Which side chains suit a nanobody against quinoa glutathione transferase?

Target, glutathione transferase from Chenopodium quinoa: MANIVVWMEVKAHRFDPIATKLIHELLFTDFFGKEIDNAFVEENEAQLAKVLDVYKARLAMSKYLACKYFTLADLDHMPALQYLMRTKVKQLIDERPHVSAWCKDGLTRLAWEKVWALQEKRLKWLN

Starting nanobody, numbered straight along the chain: QVQLVESGGGLVQPRGSLRLSCAASGFTFSSASMSWYRQAPGKEREMVSTIYIRGGRTNYSDSVKGRFTISRDNAKNTVYLHMNSLKPEDTAVYYCNAFGLFLSPWGQGTQVTVSS

Co-folded model of the target and the binder:
């Protein structure tokens, strides 16, 4: 229980701010009639790489972030990871085999795929 | 838990002005684009305006361009909609939402009524 809360806090304070910036700049910038700011992307990619190195170290020792089982601590990351894997940021995840395996494990779960389909419908009407 | 609380609506005469506010919590506000939507009776919810995470980048629907201004205060976790030159067609419940946030809930909204 305590490890779940710890990793949810890591997600909220370390992972999310960087991931969300990359998602918005890489996927949604053209909605504002602007071009991608490559310097902004490069800065946030470097920061994300540092966060992923912490995840790499943890996932080398445990199949999932908080414990040996898939928990809310892992699930919380899946929305951002679903977006990021559609961008060039995918490379940062794929070059870290334990992080990549963890990401693929979460994103291919049937329950996750059903829930993500609901988000896809929401995004289509925004276009 | 994501919460979005809209306020500032009311009854206003045509050509009047209102400022809507949206207090946000449960996510990193400064890293999220924020949007205003509205839903008139019998119509689907439509996007009104969006403000990007940085740099003052904005988007407006054609029906509100030049009349509405979106802004944000990251220190207060608040997004605003300044509405000028209001028309009866602007009558709706106004909602804020984080653009692209996974399955973000809707708040109760704030009613704007422009009397004819």
């Amino acid at each position: 229980m305590a490890n779940i809360v710890v990793w949810m806090e890591v997600k909220a304070h370390r992972f999310d701010p960087i991931a969300t910036k990359l998602i918005h700049e890489l996927l949604f910038t053209d909605f504002f009639g602007k071009e991608i700011d490559n310097a902004f992307v490069e800065e946030n990619e470097a920061q994300l790489a540092k966060v992923l190195d912490v995840y790499k170290a943890r996932l080398a020792m445990s199949k999932y972030l908080a414990c040996k089982y898939f928990t809310l601590a892992d699930l919380d990351h899946m929305p951002a990871l679903q977006y990021l894997m559609r961008t060039k940021v995918k490379q940062l995840i794929d070059e870290r085999p334990h992080v990549s395996a963890w990401c693929k494990d979460g994103l291919t779960r049937l329950a996750w795929e059903k829930v993500w389909a609901l988000q896809e419908k929401r995004l289509k009407w925004l276009n | 838990q994501v919460q979005l609380v809209e306020s500032g609506g009311g009854l206003v005469q045509p050509r009047g002005s209102l400022r809507l506010s949206c207090a946000a919590s449960g996510f990193t506000f400064s890293s999220a684009s924020m949007s205003w939507y509205r839903q008139a009776p019998g119509k689907e919810r439509e996007m009104v305006s969006t403000i990007y995470i940085r740099g003052g980048r904005t988007n407006y629907s054609d029906s509100v361009k030049g009349r509405f201004t979106i802004s944000r205060d990251n220190a207060k976790n608040t997004v605003y909609l300044h509405m000028n030159s209001l028309k009866p067609e602007d009558t709706a419940v106004y909602y804020c939402n984080a653009f692209g946030l996974f399955l973000s809930p809707w708040g109760q909204g704030t009613q704007v009524t422009v009397s004819s």

Every structure and every effect on binding below is a computed estimate, plausible perhaps, but not a measurement.

1. What T50F plus F99L produces, where the target is concerned, is weaker predicted binding. The working design stays as it was. Thr50, in the binder's CDR2, sits against the target's Phe31 and Phe32; Phe99, in CDR3, covers Phe28, Phe31 and Leu126. With both changed, the model can't place the complex confidently, so there are no new contacts to read. Leucine is smaller than phenylalanine and has no ring, which may leave that greasy patch less well covered, but the bulkier residue at 50 could equally be the problem.

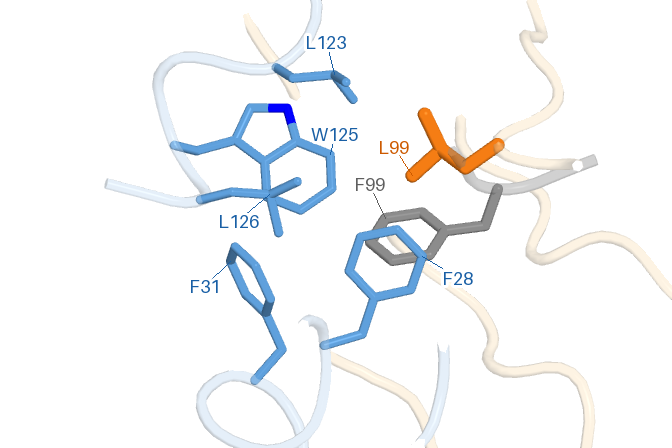
Close-up of F99L, with the old side chain gray, the new one orange and the target's Phe28, Phe31, Leu123, Trp125 and Leu126 blue. Dashes in these pictures mark polar contacts in a single prediction; the description keeps to bonds found in a majority of the models.

2. Next candidate: R57E with G100A. Predicted verdict: destabilizing for binding, so neither change is kept. Arg57 in CDR2 forms a salt bridge with the target's Glu25 and lies along Phe32 and Lys34. Gly100 in CDR3 offers a backbone hydrogen bond to Tyr83. The new complex has no trustworthy placement. The likeliest reason is charge: a glutamate at 57 would put a negative group where a positive one was pairing with Glu25. What G100A adds to the loss can't be separated out.

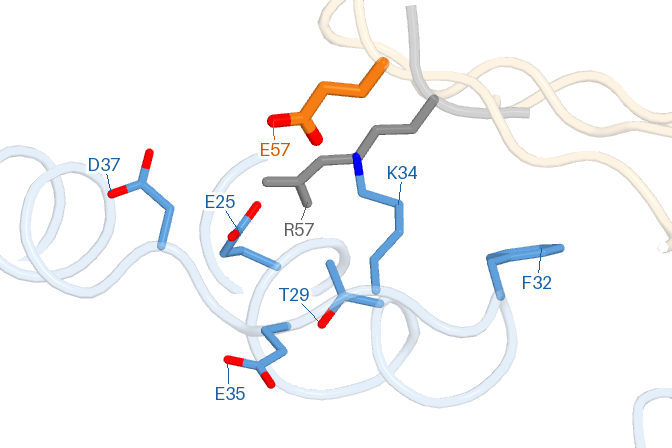
Close-up of R57E, with the target's Glu25, Thr29, Phe32, Lys34, Glu35 and Asp37.

3. The F99Y, F102Y candidate is predicted to bind the target far less tightly than the working design, which therefore carries on unchanged. Both residues are in CDR3. Phe99 covers Phe28, Phe31 and Leu126 of the target, while Phe102 nestles among Pro79, Trp112, Val115, Trp116 and Gln119. Each change keeps the ring and adds a polar hydroxyl. My inference is that a hydroxyl is poorly suited to such mostly nonpolar surroundings, though the pair doesn't say which tyrosine hurts more, and the predicted pose is too uncertain to help.

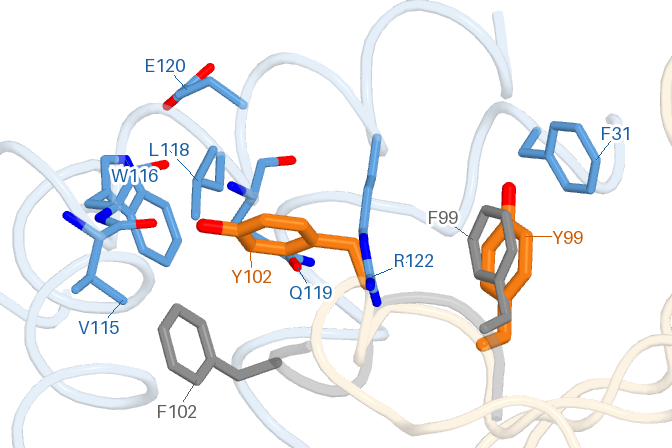
Close-up of F102Y and F99Y laid onto the earlier design's pose, with the target's Phe31, Val115, Trp116, Leu118, Gln119, Glu120 and Arg122.

4. What F99W together with L103D produces, where the target is concerned, is much weaker predicted binding. Both are dropped. Phe99 has the same Phe28, Phe31 and Leu126 contacts as before. Leu103, further along CDR3, rests on the target's Leu118 and Gln119 and also makes a backbone hydrogen bond to Gln119. Aspartate would bring a negative charge to the spot where leucine meets Leu118, a plausible source of trouble. The larger tryptophan may matter too; no reliable pose is available to settle it.

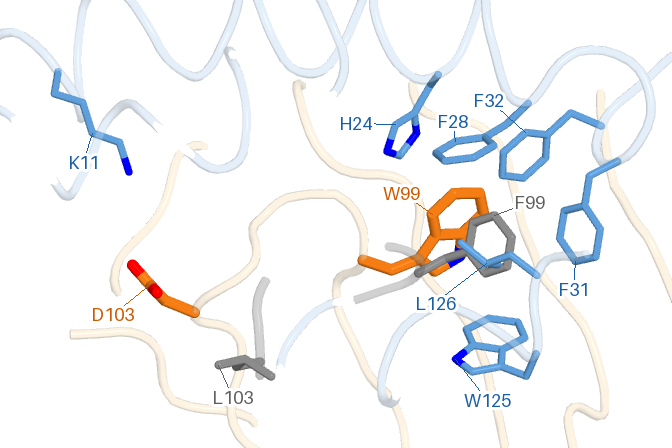
Close-up of F99W and L103D, with the target's Lys11, His24, Phe28, Phe31, Phe32, Trp125 and Leu126.

5. Next candidate: S33N with L103I. Predicted verdict: destabilizing for binding, and the working design is retained. Ser33 in CDR1 only grazes the target's His24 and Phe32, whereas Leu103 rests on Leu118 and Gln119. Isoleucine is as greasy as leucine, just branched differently, and asparagine is a modest enlargement of serine. The contacts don't really explain this loss, and the model's placement of the new complex is too unsure to fill the gap.

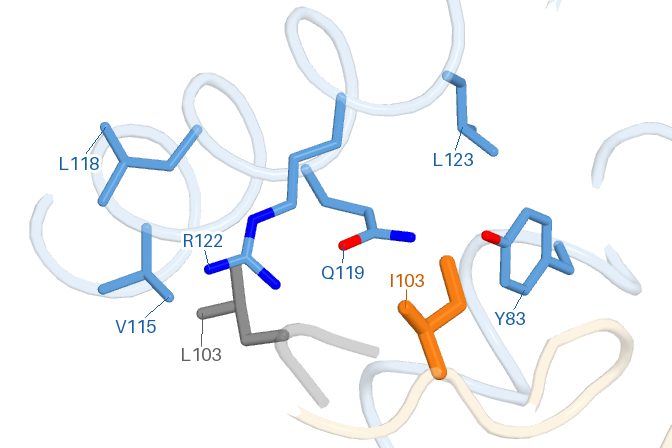
Close-up of L103I laid onto the earlier design's pose, with the target's Tyr83, Val115, Leu118, Gln119, Arg122 and Leu123.

6. The T28M, F99M candidate is predicted to bind the target more tightly than the working design. Both changes are carried forward. Residue 28 in CDR1 has no steady contact as threonine and merely brushes the target's Pro17 as methionine. Met99 keeps the contacts Phe99 had with Phe28, Phe31 and Leu126 and adds Phe32. Gly100's backbone also gains a hydrogen bond to Gln119. A plausible reading is that methionine's flexible, nonpolar chain suits this cluster of phenylalanines, but the two changes were never tested apart.

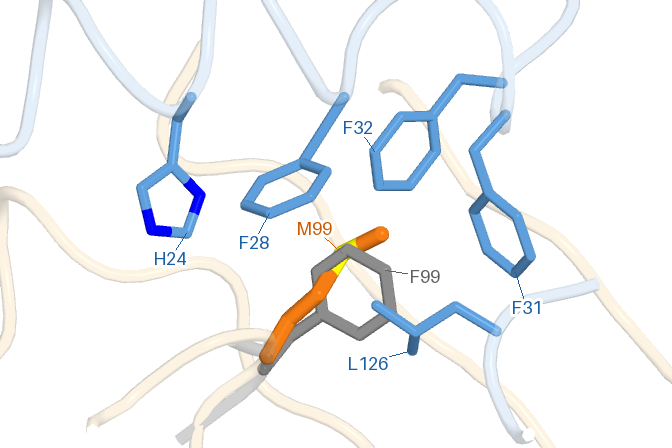
Close-up of F99M, with the target's His24, Phe28, Phe31, Phe32 and Leu126.

7. What M99E plus G100F produces, where the target is concerned, is much weaker predicted binding. Met99 and Gly100 stay. In the working design, Met99 lies over the target's Phe28, Phe31, Phe32 and Leu126, and the backbone of Gly100 bonds to Tyr83 and Gln119. Glutamate would set a negative charge among those nonpolar side chains, which probably costs binding. Phenylalanine at 100 is also a big step up from glycine, so the blame may be shared. The model settles on no dependable arrangement.

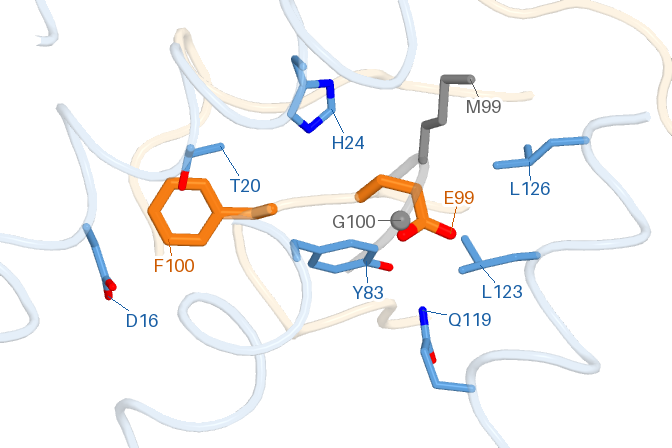
Close-up of M99E and G100F laid onto the earlier design's pose, with the target's Asp16, Thr20, His24, Tyr83, Gln119, Leu123 and Leu126.

8. Next candidate: S33N with T50I. Predicted verdict: strongly destabilizing for binding; neither is adopted. Ser33 now hydrogen-bonds to the target's His24, and Thr50 sits against Phe31 and Phe32. Isoleucine is nonpolar and ought to tolerate phenylalanine neighbors, so polarity alone doesn't account for the result. Both replacements are larger than what they replace, and crowding is possible, but without a confident complex that remains a guess.

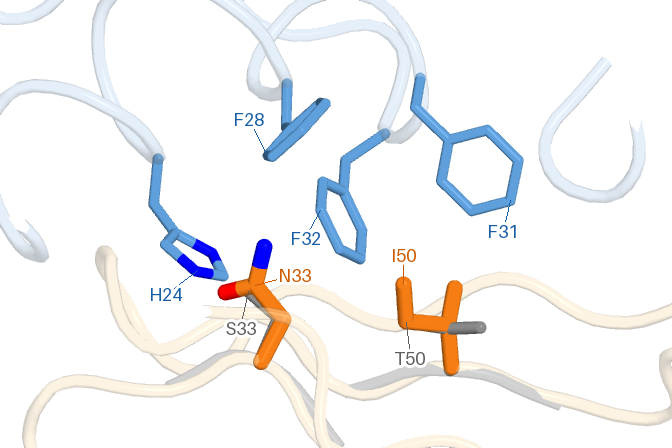
Close-up of S33N and T50I laid onto the earlier design's pose, with the target's His24, Phe28, Phe31 and Phe32.

9. The M99W, G100L candidate is predicted to bind the target less tightly than the working design, which is kept. This time the pose is readable. Trp99 touches His24, Phe28, Arg122 and Leu126 but gives up Phe31 and Phe32. Leu100 just grazes Arg122, and the backbone bonds from position 100 to Tyr83 and Gln119 are gone. Met47 and Asn59 lose Phe31, and Leu103 loses Leu118. There are gains: Tyr52 bonds to Thr29, Arg57 to the backbone of Glu35, and Leu101 reaches Ile23. The lost contacts with Phe31 and Phe32 probably outweigh them.

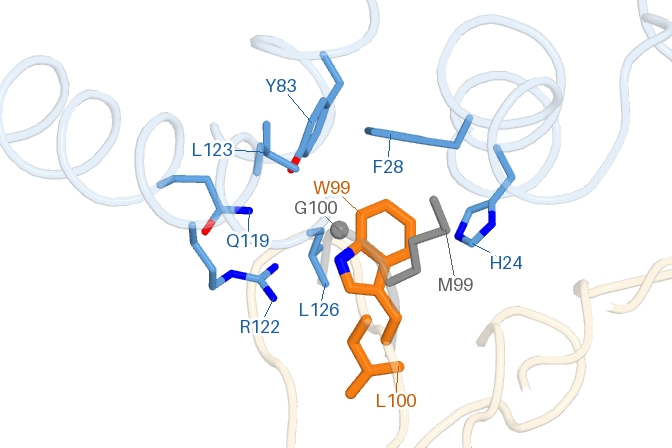
Close-up of M99W and G100L, with the target's His24, Phe28, Tyr83, Gln119, Arg122, Leu123 and Leu126.

10. What R54Y plus R57H produces, where the target is concerned, is weaker predicted binding. Both arginines, in CDR2, remain. Arg54 pairs with the target's Glu25 and Asp37 and lies on Phe40; Arg57 also pairs with Glu25 and covers Phe32 and Lys34. Afterward Tyr54 meets only Lys21, and His57 only Lys34. Gly100's backbone bonds to Tyr83 and Gln119 disappear as well. Ser33, Tyr52 and Asn59 pick up a few contacts. Most likely, losing both arginines hurts because Glu25 is left without a positively charged partner.

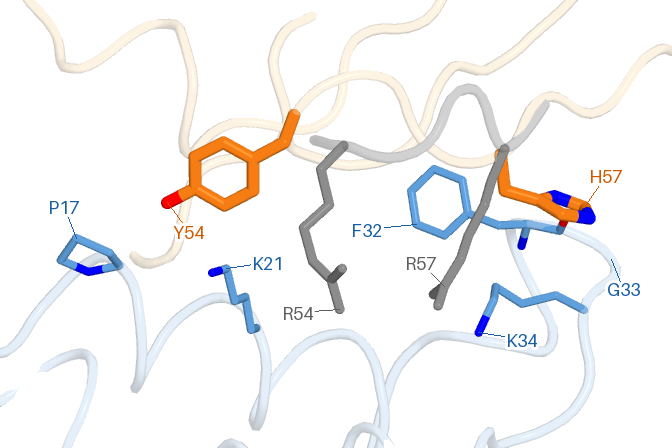
Close-up of R57H and R54Y, the old binder laid onto the new pose, with the target's Pro17, Lys21, Phe32, Gly33 and Lys34.

11. Next candidate: S31D with R54Y. Predicted verdict: stabilizing for binding, and both changes join the working design. Ser31 in CDR1 rests on the target's Thr20; as Asp31, its backbone hydrogen-bonds to His24. Tyr54 gives up Arg54's salt bridges with Glu25 and Asp37, but keeps Phe40, adds Lys21 and hydrogen-bonds to Glu25. The whole pose shifts, so other contacts are exchanged too. Here Arg57 is still present, which may be why losing Arg54's charge is tolerated. How much S31D contributes is unknown.

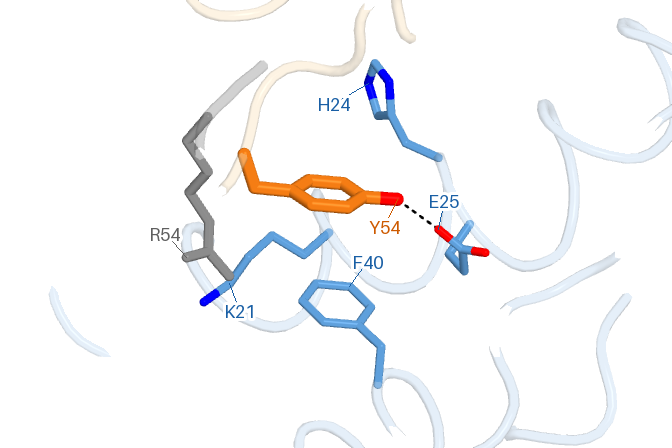
Close-up of R54Y, the old binder laid onto the new pose, with the target's Lys21, His24, Glu25 and Phe40.

12. The G55N, L101K candidate is predicted to bind the target far less tightly than the working design, so it goes no further. Gly55 in CDR2 has no steady contact with the target. Leu101 in CDR3 is much busier: it lies against Ile23, Ala80 and Tyr83, and its backbone bonds to Tyr83 and Arg122. Lysine would bring a positive charge into a largely nonpolar spot, with the like-charged Arg122 nearby. That makes L101K the natural suspect, although this pairing alone can't prove it.

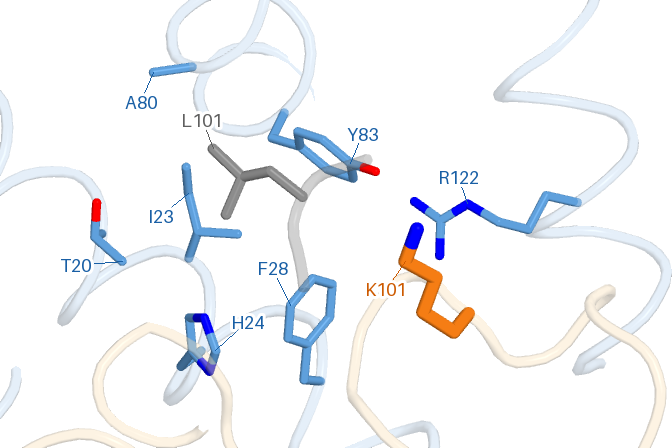
Close-up of L101K laid onto the earlier design's pose, with the target's Thr20, Ile23, His24, Phe28, Ala80, Tyr83 and Arg122.

13. What N59F plus L101K produces, where the target is concerned, is much weaker predicted binding. The working design keeps Asn59 and Leu101. Asn59, in CDR2, rests on the target's Lys34, and Leu101 has the same neighbors as in the previous candidate. Again no reliable complex emerges. The charge argument against lysine at 101 applies unchanged, and its return with a different partner strengthens the suspicion. N59F isn't judged fairly by this pairing.

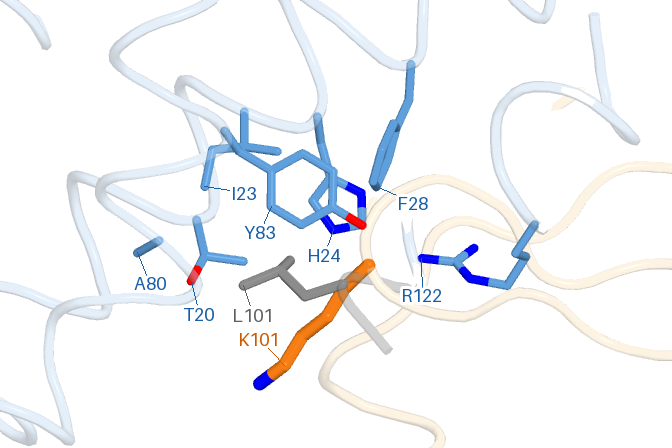
Close-up of L101K on the earlier design's pose, with the target's Thr20, Ile23, His24, Phe28, Ala80, Tyr83 and Arg122.

14. Next candidate: Y54F with S104K. Predicted verdict: strongly destabilizing for binding; both are rejected. Tyr54 touches the target's Lys21 and Phe40 and hydrogen-bonds to Glu25. Phenylalanine has no hydroxyl, so it can't keep that side-chain bond. Ser104, late in CDR3, lightly touches Arg122 and Trp125, and lysine there would add a positive charge near Arg122. Either effect could contribute, and the uncertain pose doesn't rank them.

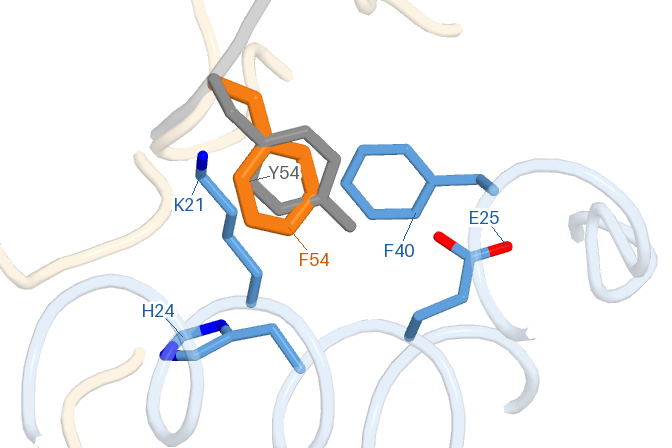
Close-up of Y54F, with the target's Lys21, His24, Glu25 and Phe40.

15. The G100I, F102Y candidate is predicted to bind the target far less tightly than the working design, which stands. Gly100's backbone now bonds to the target's Arg122, and Phe102 rests on Pro79. Isoleucine adds a bulky branched side chain where there was none; tyrosine again adds a hydroxyl at 102. Since F102Y also appeared in an earlier losing pair, it is a reasonable suspect, but G100I may be just as costly. The model offers no firm placement.

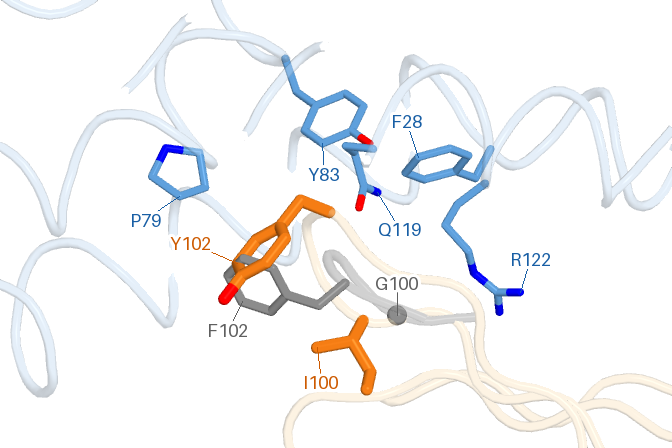
Close-up of F102Y and G100I, with the target's Phe28, Pro79, Tyr83, Gln119 and Arg122.

16. What N59F plus G100T produces, where the target is concerned, is tighter predicted binding. Both changes are carried forward. Phe59 keeps Asn59's contact with the target's Lys34 and adds Thr29. At 100, the backbone hydrogen bond moves from Arg122 to Trp125. Tyr52 gains Phe28 and a bond to the backbone of His24, while Met47 trades Lys34 for Phe32; Ser33 loses Phe32. The larger aromatic side chain at 59 probably helps by covering more of the target, but G100T arrives with it and may share the credit.

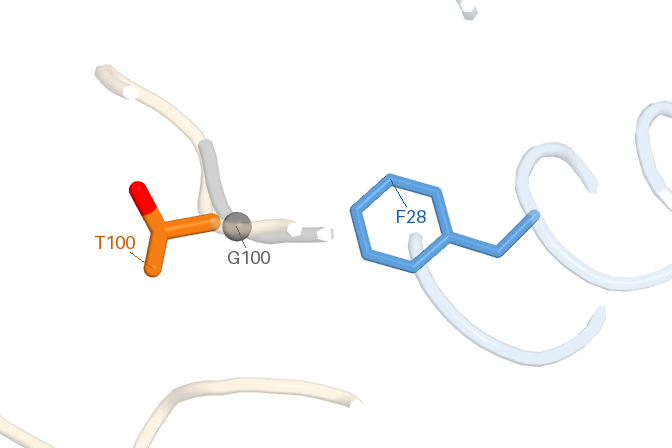
Close-up of G100T, with the target's Phe28.

The last working design is the best overall, and its predicted binding is far tighter than the starting nanobody's. It carries T28M, S31D, R54Y, N59F, F99M and G100T.

Final design: QVQLVESGGGLVQPRGSLRLSCAASGFMFSDASMSWYRQAPGKEREMVSTIYIYGGRTFYSDSVKGRFTISRDNAKNTVYLHMNSLKPEDTAVYYCNAMTLFLSPWGQGTQVTVSS

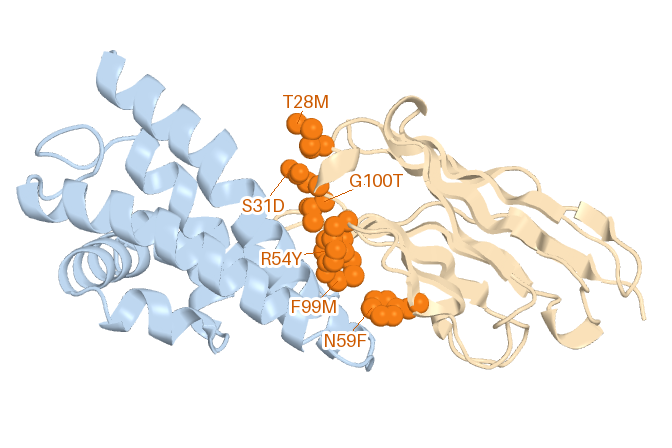
The whole final complex, target pale blue and binder pale orange, with the side chains that differ from the start as orange spheres.

So what does this target want from a binder? The predictions favor a nonpolar CDR3 centered on residue 99, facing Phe28, Phe31 and Phe32. Methionine is the best choice seen there; leucine, tyrosine, tryptophan and glutamate all appear in losing pairs, so being greasy may not be enough. Leu101 belongs against Ile23, Ala80 and Tyr83, and lysine there is best avoided. Keep Phe102 by Pro79 without an added hydroxyl, and keep Leu103, since neither aspartate nor isoleucine appears in a winning pair.

In CDR2, the predictions favor a positive charge at 57 to pair with Glu25, and a tyrosine at 54 that can touch Lys21 and Phe40 while bonding to Glu25. Phenylalanine at 59 looks useful beside Thr29 and Lys34. Thr50 and, in CDR1, Ser33 are better left small, as far as the paired changes can tell.

Position 100 is touchier. Threonine features in a winning pair, while alanine, leucine, isoleucine and phenylalanine feature only in losing ones, so avoid assuming that any larger side chain will do. Nearly all of this comes from changes made two at a time, so testing them singly would be the best way to firm it up.